How can a small protein grip a surface that mixes charged, oily and backbone groups? This site on a bacterial inosine/xanthosine triphosphatase sets acidic and basic side chains beside a leucine, a tyrosine and several glycines, and a 66-residue minibinder must repay the cost of displacing water from whichever polar groups it covers. All structures and binding effects here are computed, and only experiments could confirm them.

Target: MKIIVGSKNELKINAVKEVLTLYPDLFPDTDILGVDSGVDLYGHPITLEETVEGAIDRAKKVLGDCDYSFGLEGGLLKVPLTKSGYMEISVCAVYNGSDISLGLSPAFEWPEDVTKMILSGKADGSQAFKRLGLTKEDKLGAIKGGIAGILTKGRLTREELIKTSVIAALIRLENPEYYNREGDSSHNI

Starting binder: MERLWRSLTPEQQEDLEIVFAGANASDDSSPGIELPAFAGLTYKQRKERYKQAQRGAERLLAILQQ

Folding the sequences together gives this model.
């Protein structure tokens, strides 16, 4: 089975690869390739809609001679009653050429100064953390799995968050008897 | 190529710079953040500006192939 991930980022490719090993019946003998999608030019999404669209765009742009493509996008979403007004979330889109399935990770608040810099359009997440001196002096960030790994002191990594979004995106694909009902499903539920 | 470049309008030059940046974009870099044309733009505005640049570059390439 051929799988394309809409990124050459090894963390994203490995997250998909590791999750698919949990689904030997749905994803037998997978051959996984990462391909750049060009979506990175736009910077960091600041709404859930933009983040979902970014994930979908990545998956659609790289669909080729493959059975499934995966798009993975991080972005901000508005969350009421938070100190910054926003949280960071990861979104996975799985595309088969006809249908999109979506999954979201747990979300958490980033530092307010980082969020403000992203909202102003001056930086993406990595650049904001670097400019504020949060990553350049701590090589542990790269070892502990991105911004999430830094902020949780290794308890929850960026790769682990991405994996949760991938698993959530596969729920519909693994359960066609509940999600792909024919006829008027309102009478059957 | 330098004579062709100088014959382009500022808008045509900007379009090609944006398209070239998009061709080199990756998850490990964000060259769009550093583009002068993208200064102060939001995510949606950058997406629309990139689409406009692609259309402008396509028109220019069509002219040059005549």
């Amino acid at each position: 089975m051929k799988i394309i991930v809409g990124s050459k980022n090894e963390l994203k490719i490995n997250a998909v690869k590791e999750v698919l090993t949990l689904y030997p019946d749905l994803f037998p003998d997978t051959d996984i390739l990462g391909v750049d999608s060009g979506v990175d030019l736009y910077g960091h999404p600041i709404t859930l809609e933009e983040t979902v669209e970014g994930a979908i765009d990545r998956a659609k742009k790289v669909l080729g001679d493959c059975d499934y493509s995966f798009g993975l996008e991080g972005g901000l979403l508005k969350v009421p009653l938070t100190k910054s007004g926003y949280m960071e979330i990861s979104v996975c889109a799985v595309y088969n050429g006809s249908d999109i399935s979506l999954g979201l990770s747990p979300a958490f608040e980033w530092p307010e100064d980082v969020t403000k810099m992203i909202l102003s359009g001056k930086a993406d997440g990595s650049q904001a953390f670097k400019r504020l001196g949060l990553t350049k002096e701590d090589k542990l960030g790269a070892i502990k799995g991105g911004i999430a790994g830094i902020l949780t002191k290794g308890r929850l990594t960026r790769e682990e968050l991405i994996k949760t979004s991938v698993i959530a995106a596969l729920i519909r694909l693994e359960n066609p008897e509940y999600y792909n009902r024919e006829g008027d499903s309102s009478h059957n539920i | 190529m330098e004579r062709l470049w100088r014959s382009l309008t500022p808008e045509q030059q900007e379009d090609l710079e944006i398209v070239f940046a998009g061709a080199n974009a990756s998850d490990d870099s964000s060259p769009g953040i550093e583009l002068p044309a993208f200064a102060g733009l939001t995510y949606k505005q950058r997406k629309e500006r990139y689409k406009q640049a692609q259309r402008g570059a396509e028109r220019l390439l069509a002219i040059l192939q005549q």

Each step edits the parent, the best binder so far. Residues belong to the binder unless marked as the target's.

## Step 1: positions 26 and 38

Q: Aspartate goes in place of Ser26, a loop residue grazing target Asp36 and Asp40, and arginine in place of Phe38, which rests on target Leu41. For binding, is this an upgrade or a downgrade?

A: A predicted downgrade, and the parent stays. No reliable pose emerges. An acid beside two acids, or a charge against leucine, could be responsible.

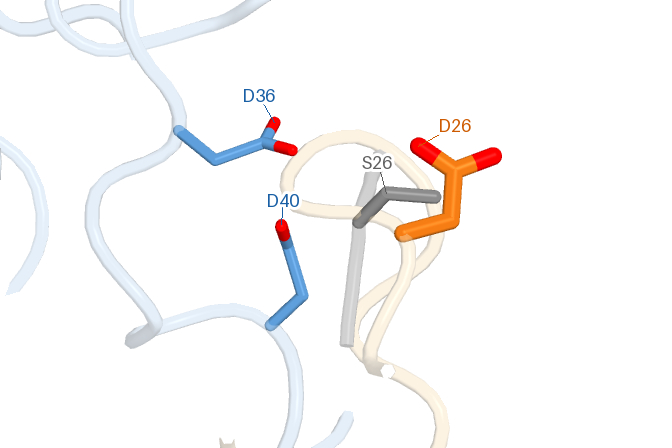
Aspartate in place of Ser26 near target Asp36 and Asp40, overlaid on the parent's pose, with the old side chain gray, the new orange and target residues blue. Throughout, dashed lines are the polar contacts of just the one model drawn; the text goes by what most predictions agree on, which may be fewer bonds.

## Step 2: positions 30, 33, 44 and 47

Q: Tyrosine goes in place of Ser30, alanine in place of Ile33, glutamate in place of Lys44 and glutamine in place of Lys47. Ser30 hydrogen-bonds to target Asp124, Ile33 and Lys44 brush target Gln127 and Glu50 respectively, and Lys47 touches target Tyr42 and pairs with target Asp57. What happens to the strength of the complex?

A: It is predicted to weaken, so the edits are dropped. The placement is uncertain, but making helix 3 more negative may suit its acidic neighbors poorly.

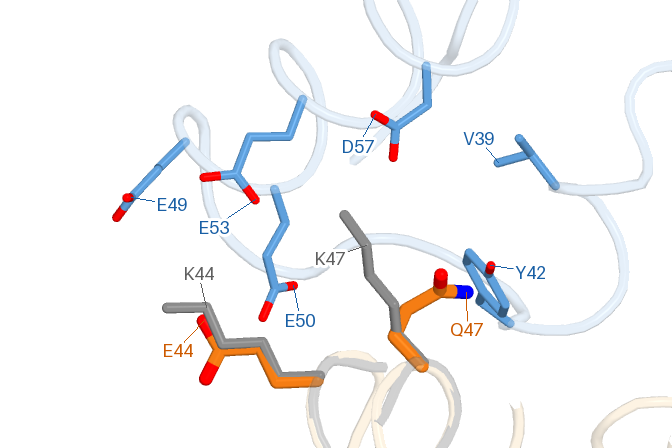
Glutamine in place of Lys47 and glutamate in place of Lys44, overlaid on the parent's pose near target Tyr42, Glu50 and Asp57.

## Step 3: positions 38 and 51

Q: Methionine goes in place of Phe38, against target Leu41, and asparagine in place of Lys51, which has no steady contact. Do these edits render the binder less effective?

A: No, more effective in the model, and this becomes the parent. Met38 still covers target Leu41, while Asn51 and Gln54 hydrogen-bond to target Lys61. A neutral amide probably suits that lysine better than another positive charge, though either edit could contribute.

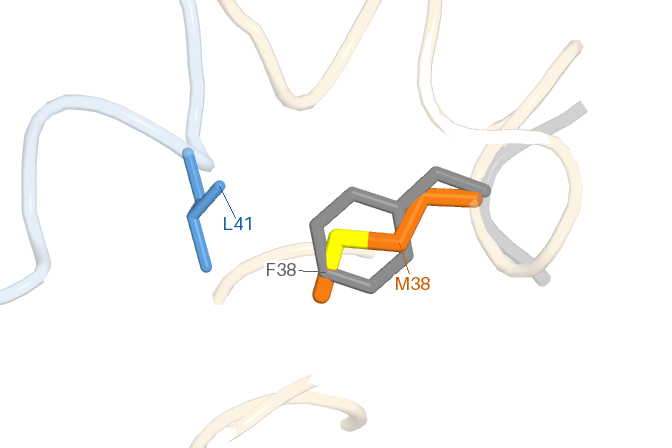
Methionine in place of Phe38 beside target Leu41, with the old binder overlaid on the new pose.

## Step 4: positions 23, 46, 47 and 50

Q: Methionine goes in place of Ala23, proline in place of Arg46, aspartate in place of Lys47 and phenylalanine in place of Tyr50. Ala23 skims target Asp36. The other three surround target Tyr42, with Lys47 also pairing with target Glu53 and Asp57. Any binding benefit?

A: None. It is a large predicted liability, with no dependable pose, and is discarded. Proline may distort helix 3, and Asp47 would face two like charges.

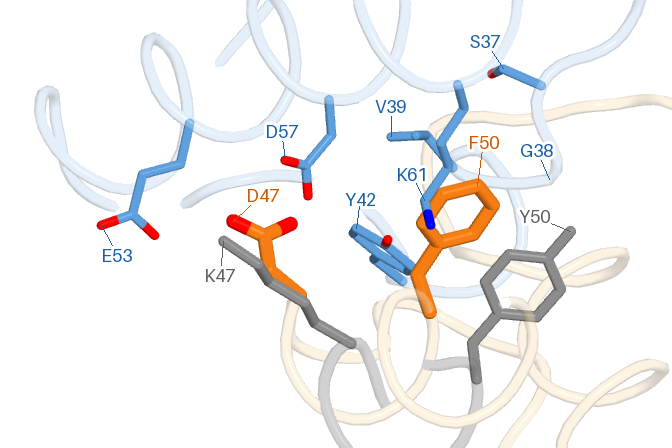
Aspartate in place of Lys47 and phenylalanine in place of Tyr50, overlaid on the parent's pose near target Tyr42, Glu53, Asp57 and Lys61.

## Step 5: positions 13, 33, 47 and 62

Q: Arginine goes in place of both Gln13 and Ala62, neither in steady contact. Alanine goes in place of Ile33, which touches target Ala123, and glutamine in place of the salt-bridging Lys47. Upgrade or downgrade?

A: Neither; a predicted sideways move that leaves the parent standing. Ala33 loses its contact, and the arginines make none. Gln47 keeps target Tyr42 and hydrogen-bonds to target Asp57, suggesting that a neutral donor can serve here.

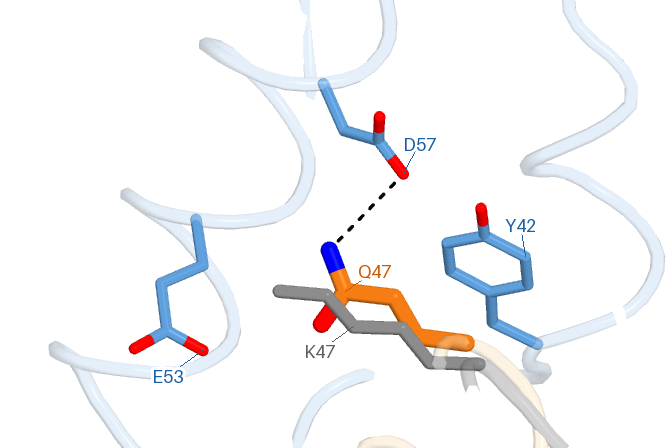
Glutamine in place of Lys47 beside target Tyr42, Glu53 and Asp57.

## Step 6: positions 18 and 46

Q: Arginine goes in place of Ile18, which grazes target Leu41, and valine in place of Arg46, which lies against target Leu41 and Tyr42 and bonds to the latter's backbone. What does this do to the complex?

A: It is expected to weaken it greatly, and the parent is kept. No pose is trustworthy. Valine, like proline earlier, lacks arginine's reach and side-chain donors, though Arg18 may also hurt.

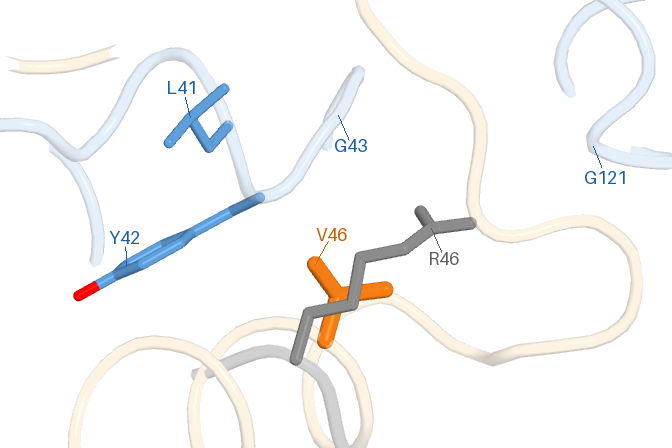
Valine in place of Arg46 near target Leu41, Tyr42 and Gly43.

## Step 7: positions 27 and 33

Q: Asparagine goes in place of Asp27, which pairs with target Lys12 but sits near target Asp40, and phenylalanine in place of Ile33, beside target Ala123. Is the binder less effective?

A: No; about equally effective by prediction, so the parent remains. Asn27 bonds to the backbone of target Asn9, and Phe33 finds no steady partner. Losing both an attraction and a repulsion may roughly cancel.

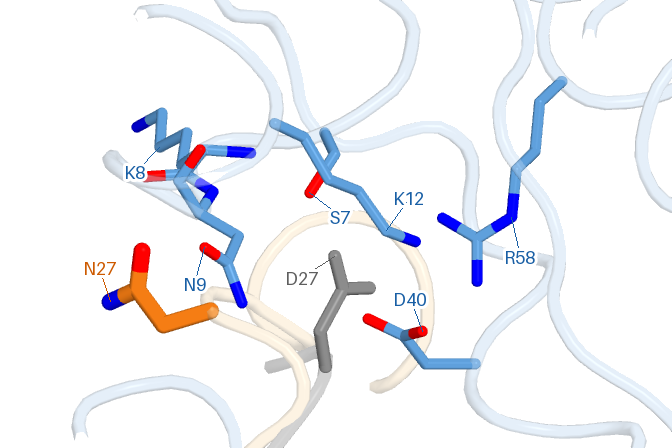
Asparagine in place of Asp27 near target Asn9, Lys12 and Asp40.

## Step 8: positions 28 and 43

Q: Proline goes in place of Asp28, which brushes target Asp124 and Ser126. Phenylalanine goes in place of Tyr43, which lies along target residues 42 to 45 and bonds to the backbone of target Glu50. Any binding benefit?

A: Yes, a predicted benefit, and both edits carry forward. Phe43 packs against target Tyr42, Pro45 and Glu50, so the hydroxyl seems dispensable. Pro28 has no steady contact but may shape the loop: Ala25 and Ser26 gain backbone hydrogen bonds to target Asp36, and Gly22 gains one to target Gly38.

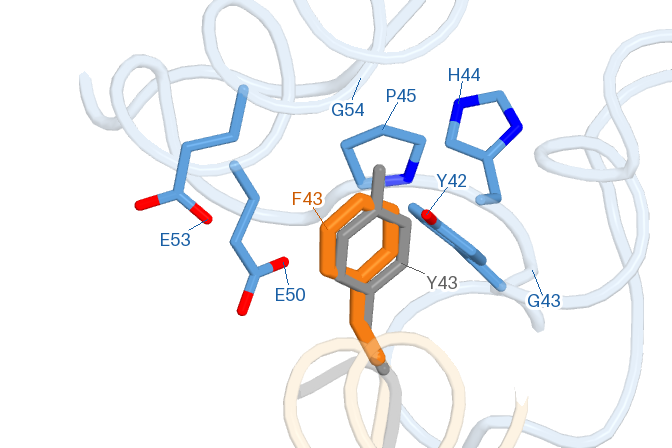
Phenylalanine in place of Tyr43 beside target Tyr42, Pro45 and Glu50.

## Step 9: positions 23, 25, 29 and 35

Q: Leucine goes in place of Ala23, serine in place of Ala25, lysine in place of Ser29 and isoleucine in place of Leu35. Ala25 touches target Asp36 and Asp40, while the others make slight contact at most. Upgrade or downgrade?

A: A computed upgrade, and the new parent. Ser25 keeps the backbone bond and adds a hydrogen bond to target Asp40, while Glu34 gains one to target Gln127. A small hydroxyl plausibly suits the carboxylate, but no edit is isolated.

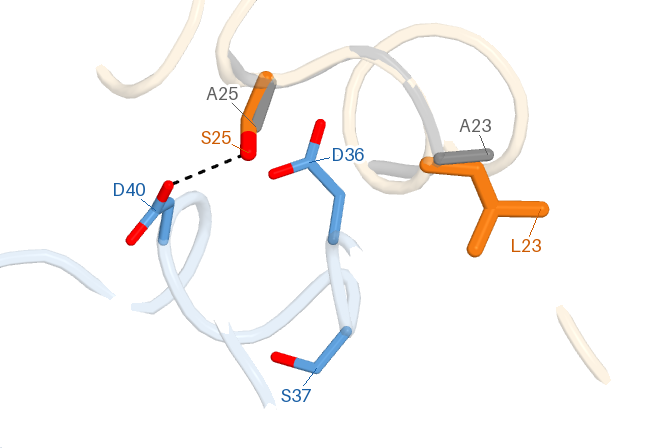
Serine in place of Ala25 and leucine in place of Ala23 near target Asp36, Ser37 and Asp40.

## Step 10: positions 26 and 28

Q: Aspartate goes in place of both Ser26, which touches target Lys8 and hydrogen-bonds to target Asp36, and Pro28, which has no steady partner. What happens to the complex?

A: The model weakens it, and the parent stays. The pose shifts: Asp28 pairs with target Lys12 and Arg158, but residues 25 and 26 lose their bonds to target Asp36. The new salt bridges apparently cannot compensate.

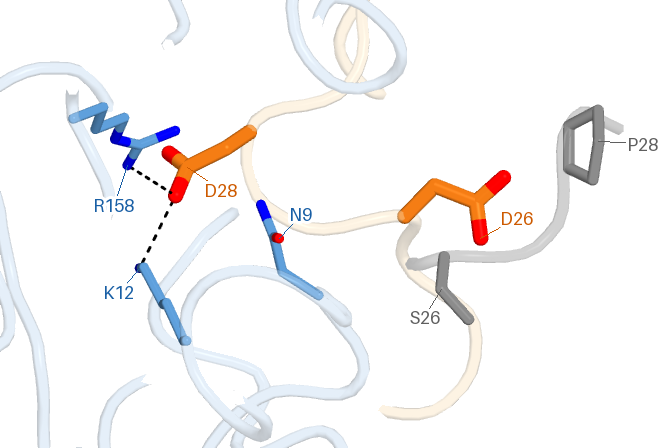
Aspartate in place of Pro28 and Ser26, with target Asn9, Lys12 and Arg158 and the old binder overlaid on the new pose.

## Step 11: positions 31 and 50

Q: Alanine goes in place of Pro31, a loop residue without steady contact, and leucine in place of Tyr50, which spans target Gly38, Leu41, Tyr42 and Lys61. Is the binder less effective?

A: Yes, far less in the prediction, so neither edit is kept. Leu50 misses target Leu41 and Lys61, and Gly22 loses its backbone bond. Leucine probably covers too little surface, and Ala31 may loosen the loop.

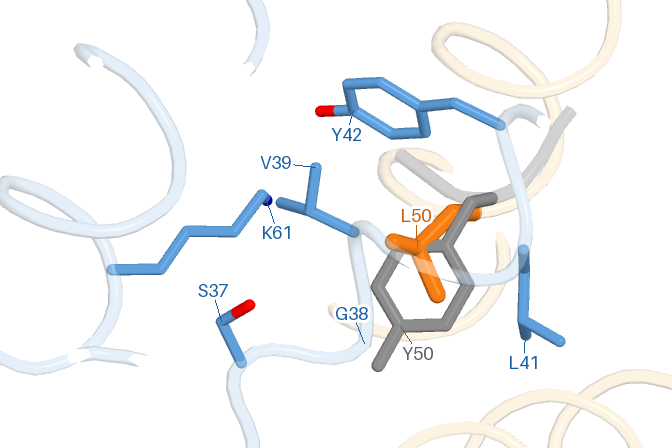
Leucine in place of Tyr50 near target Gly38, Leu41, Tyr42 and Lys61.

## Step 12: positions 26 and 44

Q: Aspartate goes in place of Ser26, the partner of target Asp36, and glutamine in place of Lys44, which has no steady contact. Any binding benefit?

A: None; a large predicted liability, and the parent holds. Gln44 bonds to target Glu53 and Asp26 pairs with target Arg58, but Asp26 also sits near target Asp36 and Asp40. Repulsion may explain why Ser25 releases the latter.

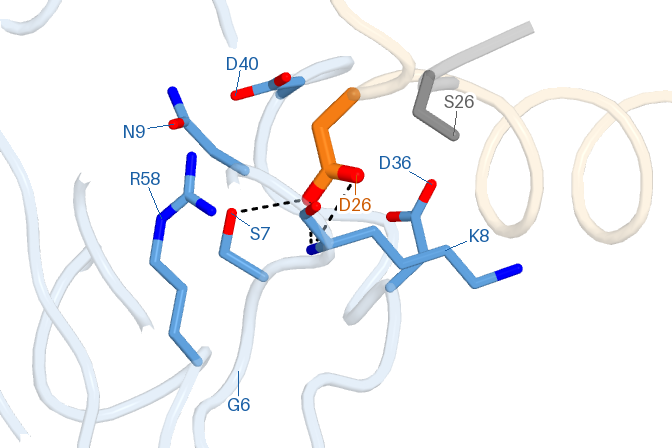
Aspartate in place of Ser26 among target Asp36, Asp40 and Arg58.

## Step 13: positions 28 and 50

Q: Aspartate goes in place of Pro28, which makes no steady contact, and leucine in place of the broadly packed Tyr50. Upgrade or downgrade?

A: A steep predicted downgrade, also set aside. The binder shifts, and although Asp28 forms salt bridges, Gly22 and Ser25 lose backbone bonds. Leu50 again misses target Leu41 and Lys61, strengthening the case for a larger side chain.

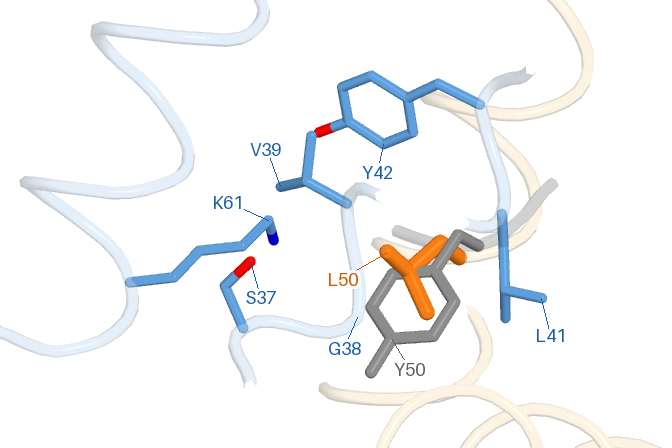
Leucine in place of Tyr50 beside target Gly38, Leu41, Tyr42 and Lys61.

## Step 14: positions 26 and 31

Q: Aspartate goes in place of Ser26, at target Asp36, and alanine in place of Pro31, which lacks a steady partner. What does this do to the complex?

A: It sharply weakens the modelled complex, and the parent stays. Asp26 bonds to target Ser7 and Lys8 but again lies near two acids, a likely cost. Ile33 and Glu34 lose contacts, as in step 11, hinting that Pro31 positions them.

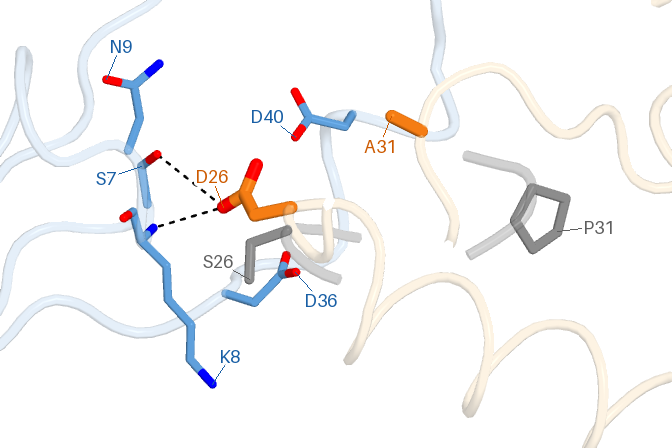
Aspartate in place of Ser26 and alanine in place of Pro31, with target Ser7, Lys8, Asp36 and Asp40.

## Step 15: positions 21 and 23

Q: In helix 2, glycine goes in place of Ala21, which grazes target Leu41, and lysine in place of Leu23, which skims target residues 36 to 38. Is the binder less effective?

A: Yes, much less by prediction, and the edits are dropped. The pose moves, and Gly22 and Ser25 lose their hydrogen bonds. The edited residues' faint contacts do not explain this; glycine may destabilize the helix.

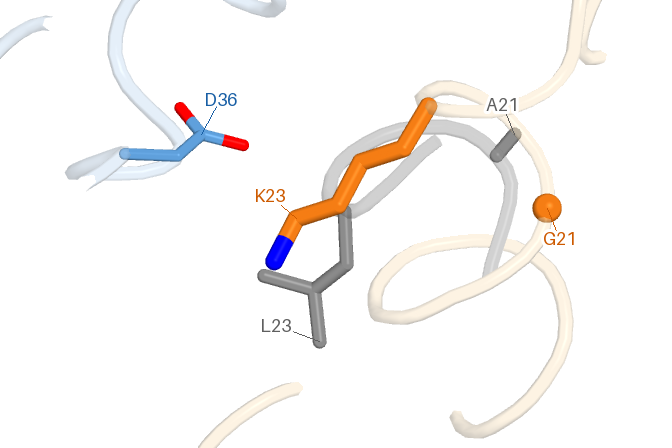
Lysine in place of Leu23 and glycine in place of Ala21 near target Asp36, with the old binder overlaid on the new pose.

## Step 16: positions 25 and 43

Q: Histidine goes in place of Ser25, which bonds to target Asp36 and Asp40, and leucine in place of Phe43, which rests on target Tyr42, Pro45 and Glu50. Any binding benefit?

A: None. The predicted loss is large, no convincing pose appears, and the parent is retained. Histidine may crowd a spot that accepts alanine and serine, and leucine lacks the flat ring.

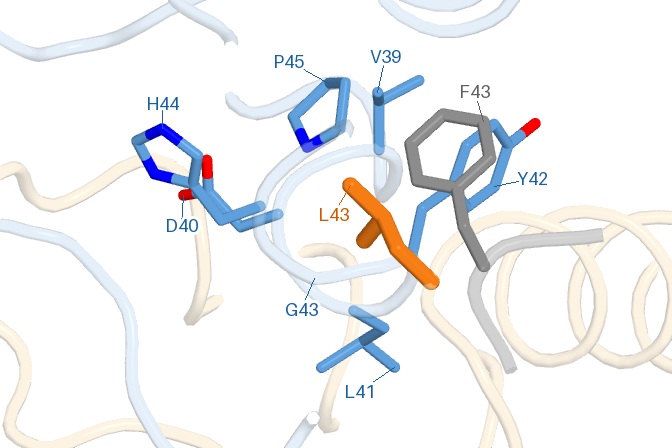
Leucine in place of Phe43, overlaid on the parent's pose near target Tyr42 and Pro45.

## What this target wants

The best design combines the edits of steps 3, 8 and 9. It is predicted to bind far better than the start, with a confidently modelled interface.

Final binder: MERLWRSLTPEQQEDLEIVFAGLNSSDPKSPGIEIPAMAGLTFKQRKERYNQAQRGAERLLAILQQ

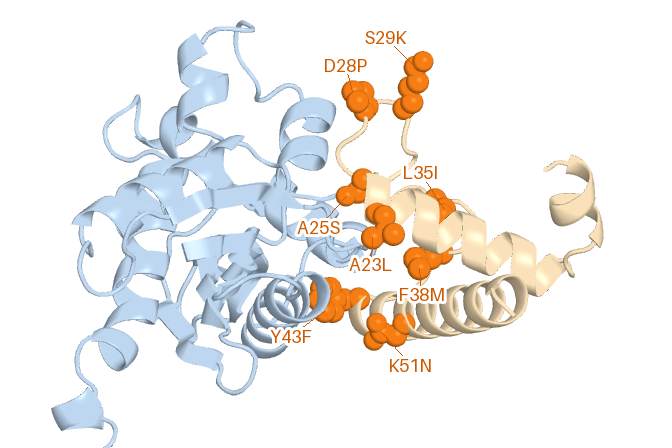
The final complex, with the target pale blue, the binder pale orange and side chains that differ from the start as orange spheres.

On helix 3, the predictions favor aromatic rings at 43 and 50 and arginine at 46, all gathered around target Tyr42. Position 47 takes a donor, lysine or glutamine, facing target Asp57, and neutral amides at 51 and 54 meet target Lys61.

Elsewhere they favor Gly22 bonding to target Gly38, and small serines at 25 and 26 facing target Asp40 and Asp36. Prolines at 28 and 31 may hold the loop in shape, with Glu34 reaching target Gln127 and Arg131.

They disfavor aspartate at 26, smaller aliphatic replacements at 43, 46 or 50, and new salt bridges that come at the expense of the backbone hydrogen bonds. Because edits always came in groups, each preference remains an inference.